Student: Which surface of the target, a lipocalin-like domain-containing protein from Sphingobacterium, does this 70-residue minibinder cover?

The target sequence is MKLIIITAAIFGLLFSCNEDSLVEGYNTNNEDRGNIIGQWELTHTSAFTNGVETFSTDIVPDCPTKKDYEEFRLDGTGRYYDFDKSCEDKGHDLKWSKSGNIISYGSGGFTEEILLLDKTTLKVKWKGSNTVYYIDTYKKR

The starting binder is MKISEKYEIFKTFDPKTRIYLIKPSKKPSEEDIAELAEEVKEEKGAKKAKVVYRRPHRPRQFLIQLEPEA

Predicted structure:
Amino acid sequence: MKLIIITAAIFGLLFSCNEDSLVEGYNTNNEDRGNIIGQWELTHTSAFTNGVETFSTDIVPDCPTKKDYEEFRLDGTGRYYDFDKSCEDKGHDLKWSKSGNIISYGSGGFTEEILLLDKTTLKVKWKGSNTVYYIDTYKKR
Amino acid sequence: MKISEKYEIFKTFDPKTRIYLIKPSKKPSEEDIAELAEEVKEEKGAKKAKVVYRRPHRPRQFLIQLEPEA
Repeated sequence: MKLIIITAAIFGLLFSCNEDSLVEGYNTNNEDRGNIIGQWELTHTSAFTNGVETFSTDIVPDCPTKKDYEEFRLDGTGRYYDFDKSCEDKGHDLKWSKSGNIISYGSGGFTEEILLLDKTTLKVKWKGSNTVYYIDTYKKR
Repeated sequence: MKISEKYEIFKTFDPKTRIYLIKPSKKPSEEDIAELAEEVKEEKGAKKAKVVYRRPHRPRQFLIQLEPEA
């Protein structure tokens, strides 16, 4: 009972999606949300005009050995890593913030709506015009 | 000289969607983007080409759709 109870409590947390919560100790209330912090590879984009899908395509990397990815950092900075044919990063730095399911970039002139954020997948919706929107799909690195 | 020769261009065409994914070696000017759309239109014998994807913070990544319409 003594060792089994301690083990069961620990293994309960270790066997559940709450394992990181026990390890971190300070943030048990975030267990059910994906964490946007980290690196996300762009894999797919689709476009909708007046609610109808007009195209859907996988993203083919320019660099044969590196995939383009977006990085979100805890301090509100980030970077889009845009690798060219020589696998050199031709991307650019970002500033971002998140409020609920809305990601804002720079001074807030460009925003995206999170449709899905879990441990492996990020899907965002953004407007190209009054009638056109896009859904971009990312995979966690 | 063609715009596609002015930039090192990675481009991939999907015949199902008739979309070029185009990533120039550096950020092109707006005039160069329009001329590049014309070049790919002529390359495929299309009637129309339209830049259909240009995310504000990805200045080198474009999708150009070739219209199959009359």

Tutor: It covers a stretch of strands and adjoining loops, rich in aromatic and acidic side chains. The structures are modeled, so every effect on binding is a prediction too. Each mutant is built on and compared with the best design so far, the template.

Student: What happens to binding when the binder carries R55→K/R58→Y?

Tutor: It is predicted to improve, and this becomes the template. In the binder's loop, K55 keeps arginine's salt bridges to target E112 and D136. Y58 trades a salt bridge to target E70 for a hydrogen bond, still bonds to Y138, and now touches L42. The ring may suit this partly hydrophobic patch, but neither mutation is tested alone.

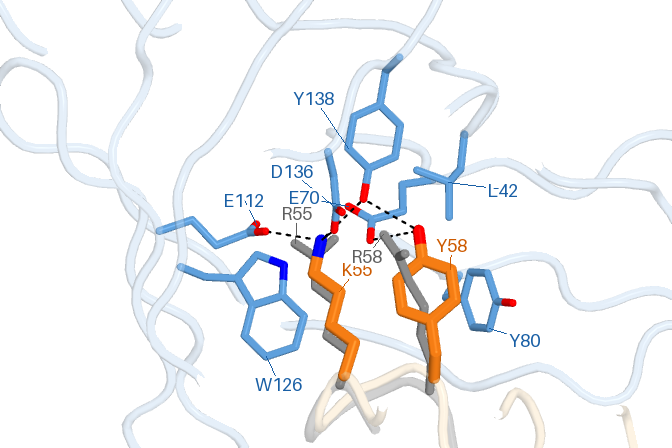
R55→K/R58→Y near target E70, E112, D136 and Y138, with old side chains gray, new ones orange and target residues blue. Dashes in these pictures mark polar contacts in a single prediction; the description keeps to bonds found in a majority of the models.

Student: Does P56→I/Q61→E impair binding?

Tutor: Yes, severely in the prediction, so the template stays. Binder P56 rests against target F110 and W126, while Q61 grazes L42, I59 and D68. The mutant cannot be placed reliably. Losing proline's rigidity or adding an acid near target D68 could be responsible.

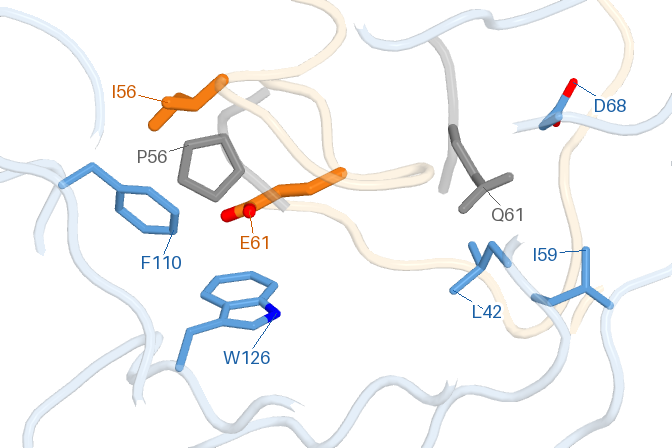
P56→I/Q61→E with target I59, D68, F110 and W126.

Student: After E8→R/L21→I, does binding go down?

Tutor: Yes, computed binding falls, and both are dropped. Binder loop residue 8 loses its salt bridge to target K85, now facing it with a like charge. On the second strand, I21 only brushes target V60, where leucine packs. Either change could matter.

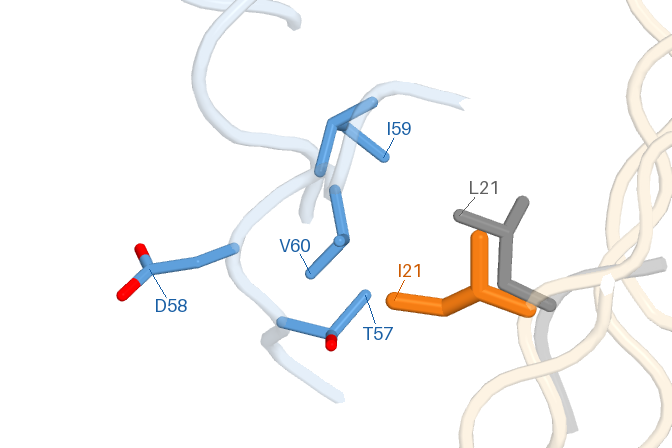
L21→I with target T57, D58, I59 and V60.

Student: Is L21→Q predicted to be the better binder?

Tutor: Yes, by a large margin, and it becomes the template. Glutamine retains leucine's contact with target V60, adds I59, and hydrogen-bonds to the backbone of D58 and V60. Its slim amide apparently satisfies backbone groups that leucine cannot.

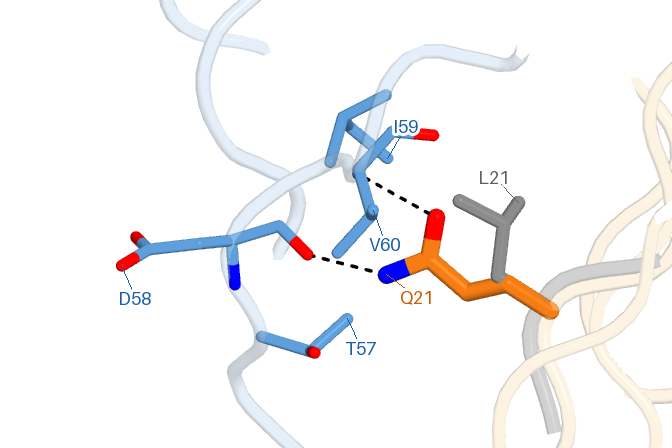
L21→Q with target T57, D58, I59 and V60.

Student: Say what E8→L/Y58→D does to the interaction.

Tutor: It greatly loosens the modeled interaction and is discarded. Binder L8 cannot pair with target K85. Binder D58 hydrogen-bonds to target Y80 but gives up L42, E70 and Y138, and lies near the negative D82. Repulsion plausibly compounds the lost contacts.

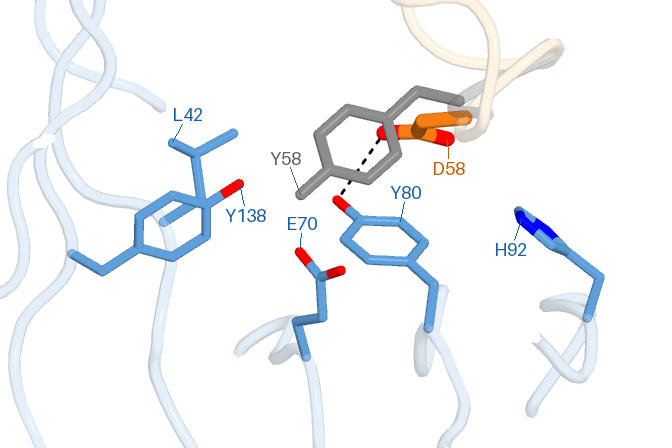
Y58→D with target L42, E70, Y80, H92 and Y138.

Student: What happens with T12→K/I19→L?

Tutor: Predicted binding stays about level, so the template is unchanged. On the binder's first strand, K12 lies against target V60 as threonine does. On the second, L19 keeps target F55 and adds T57. Both seem to preserve the existing packing.

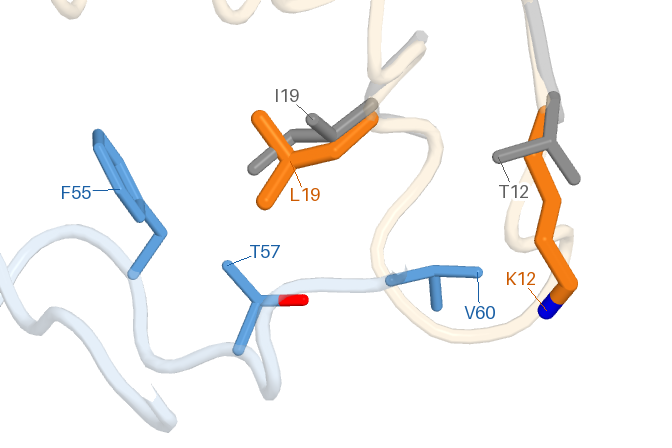
T12→K/I19→L with target F55, T57 and V60.

Student: Does Q21→L/K55→W impair binding?

Tutor: Yes, the predicted loss is large, and neither is kept. Binder L21 surrenders glutamine's backbone hydrogen bonds. W55 reaches target L42 and T45 and hydrogen-bonds to D136, but loses the salt bridges and the packing on F110 and W126. Since leucine at 21 is already disfavored, tryptophan's share is uncertain.

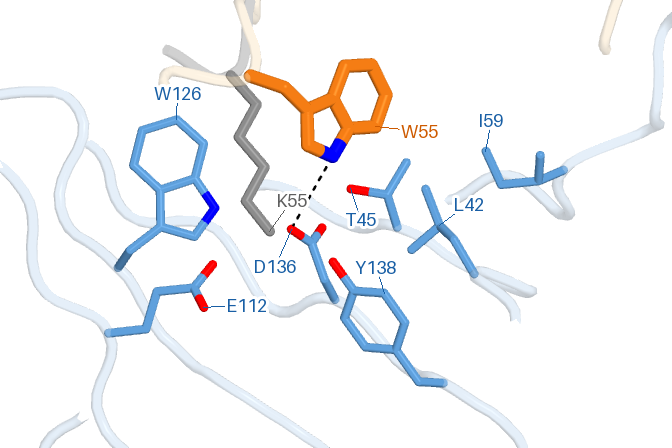
K55→W with target L42, T45, E112, W126, D136 and Y138.

Student: After E35→K, does binding go down?

Tutor: Yes, in the model, so E35 stays. Neither side chain at this binder helix position makes steady target contact. Elsewhere, binder F10 loses target P61 and Q21 its bond to D58, but the contacts do not explain why.

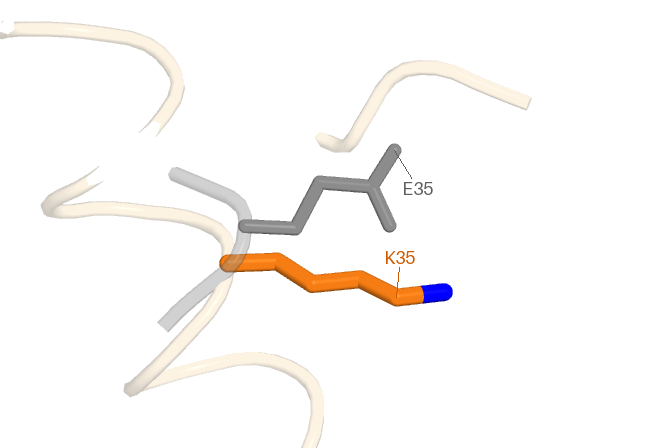
E35→K, with no target residue close enough to draw.

Student: Is E8→G predicted to be the better binder?

Tutor: No, it is predicted worse and is set aside. Glycine hardly reaches target K85, glutamate's salt-bridge partner. Losing that polar contact, and perhaps loosening the binder's loop, could account for it.

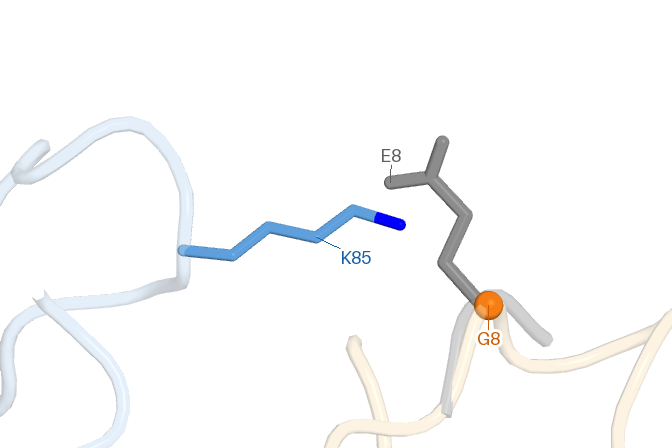
E8→G with target K85.

Student: Say what H57→R/Y58→R does to the interaction.

Tutor: Nothing notable is predicted, and the template stands. Both binder arginines form salt bridges with target E70, and R57 also with E112. R57 keeps histidine's contacts with target Y105 and F110 but loses L94, while R58 retains L42, Y80 and Y138. Added charge pairing may offset lost ring packing.

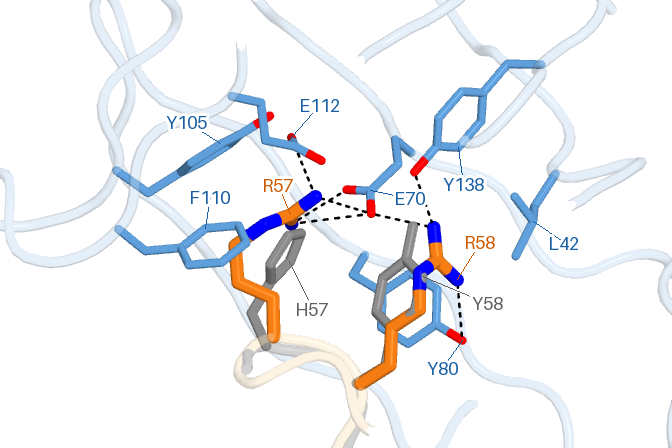
H57→R/Y58→R with target E70, Y80, Y105, F110 and E112.

Student: What happens with F10→M?

Tutor: Binding is expected to deteriorate, so F10 stays. On the binder's first strand, phenylalanine covers target P61 and D62, whereas methionine touches only D62. A flat ring probably fits against proline better than a flexible chain does.

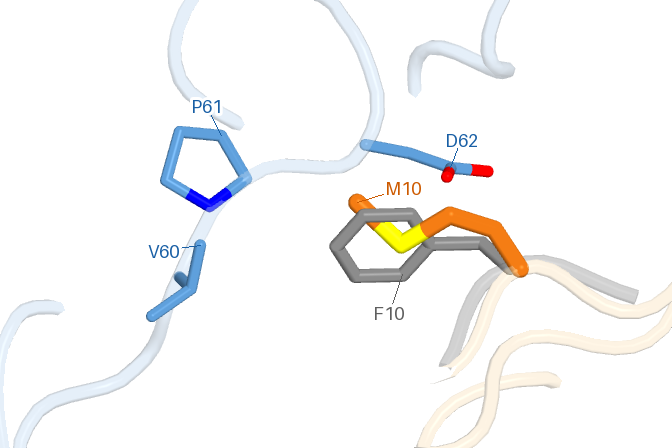
F10→M with target V60, P61 and D62.

Student: Does T17→N/Q61→L impair binding?

Tutor: No, it improves predicted binding and becomes the template. Binder loop residue T17 scarcely meets target S56, but asparagine hydrogen-bonds to its backbone and leans on F55. Binder L61 just brushes target L42, where glutamine has no steady contact. Binder D14 also gains a bond to target T57, while Q21 loses its bond to D58. N17 offers the more visible explanation, but is not tested alone.

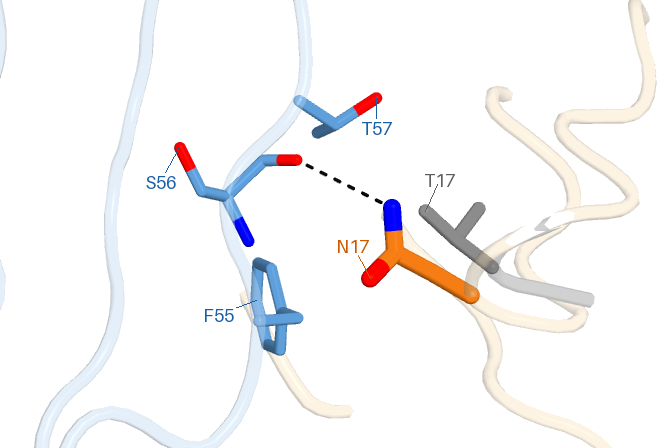
T17→N with target F55, S56 and T57.

Student: After Q21→Y, does binding go down?

Tutor: Yes, sharply in the prediction, so Q21 stays. Tyrosine still touches target I59 and V60 and hydrogen-bonds to T57 and the D58 backbone. However, the bond to V60's backbone disappears, as does binder E8's salt bridge. That backbone bond may be especially valuable, or the ring may be too bulky.

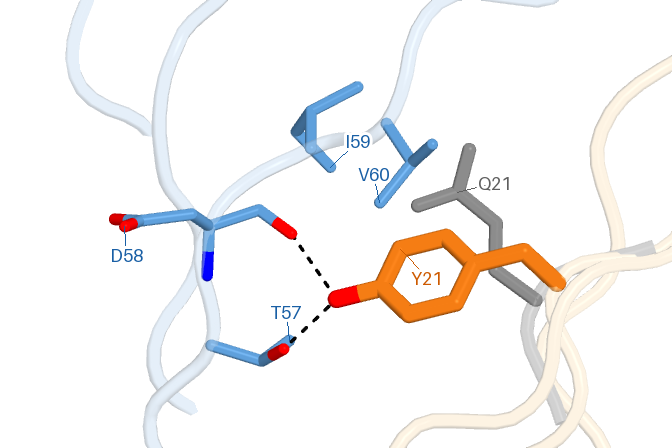
Q21→Y with target T57, D58, I59 and V60.

Student: Is E8→N predicted to be the better binder?

Tutor: No, it is predicted comparable, and E8 remains. Asparagine replaces the salt bridge to target K85 with hydrogen bonds. Considering glycine's result, a polar contact here seems useful, though it need not be charged.

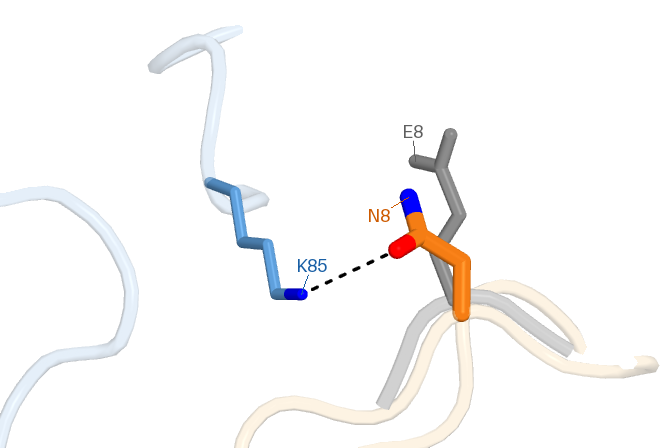
E8→N with target K85.

Student: Say what E8→N/A37→V does to the interaction.

Tutor: The modeled interaction holds about level, and the template is retained. Binder helix position 37 has no steady target contact with either residue. N8 now hydrogen-bonds to target D62 and rests against K85, while binder F10 loses P61 and D62, and F13 picks up D58. This edge seems able to rearrange at little net cost.

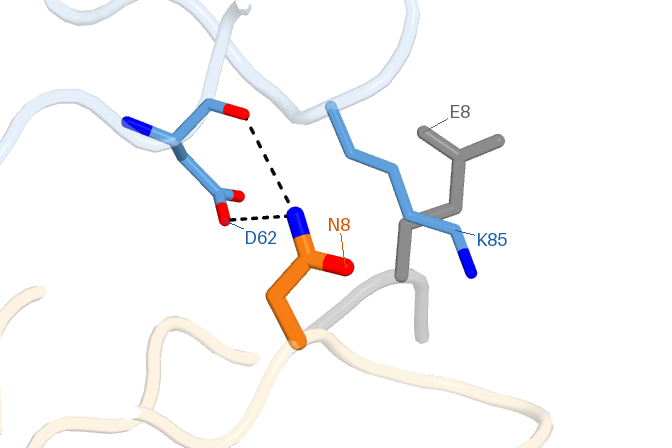
E8→N with target D62 and K85, the old binder overlaid on the new pose.

Student: What happens with P59→I?

Tutor: Predicted binding deteriorates, so P59 stays. Proline sits against target H92, whereas isoleucine finds no steady partner. Binder H57 also loses packing on target E70 and L94, suggesting that proline holds this loop in shape.

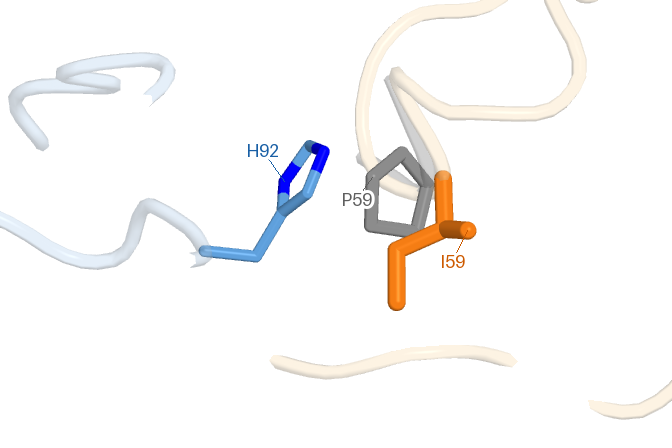
P59→I with target H92.

Student: Which design is best overall?

Tutor: The template carrying T17→N/L21→Q/R55→K/R58→Y/Q61→L. It is predicted to bind far better than the start, with a confidently modeled interface.

Its sequence is MKISEKYEIFKTFDPKNRIYQIKPSKKPSEEDIAELAEEVKEEKGAKKAKVVYRKPHYPRLFLIQLEPEA

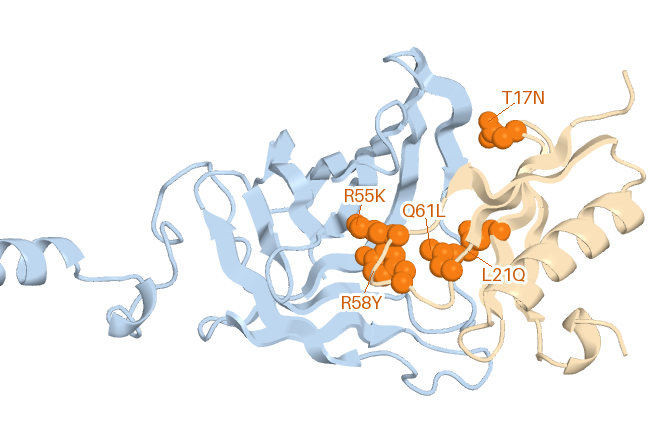
The whole final complex, target pale blue and binder pale orange, with side chains that differ from the start as orange spheres.

Student: What does this target want from a binder?

Tutor: The predictions favor a shaped loop over its aromatic, acidic face: a positive residue at binder 55 for target E112 and D136, prolines at 56 and 59, and rings or arginines at 57 and 58 near target E70. Binder K23, Y53 and R60 also engage target acids, but are never varied.

Along target residues 55 to 62, they favor amides that reach the backbone, clearly binder Q21 and possibly N17, plus a ring at binder 10. Binder 8 suits glutamate or asparagine beside target K85.

They disfavor leucine or tyrosine at binder 21, glycine at 8, methionine at 10, isoleucine at 59 and, for unclear reasons, lysine at 35. On the weaker evidence of paired mutations, they also argue against removing the charge at binder 55 or placing acids at 58 or 61.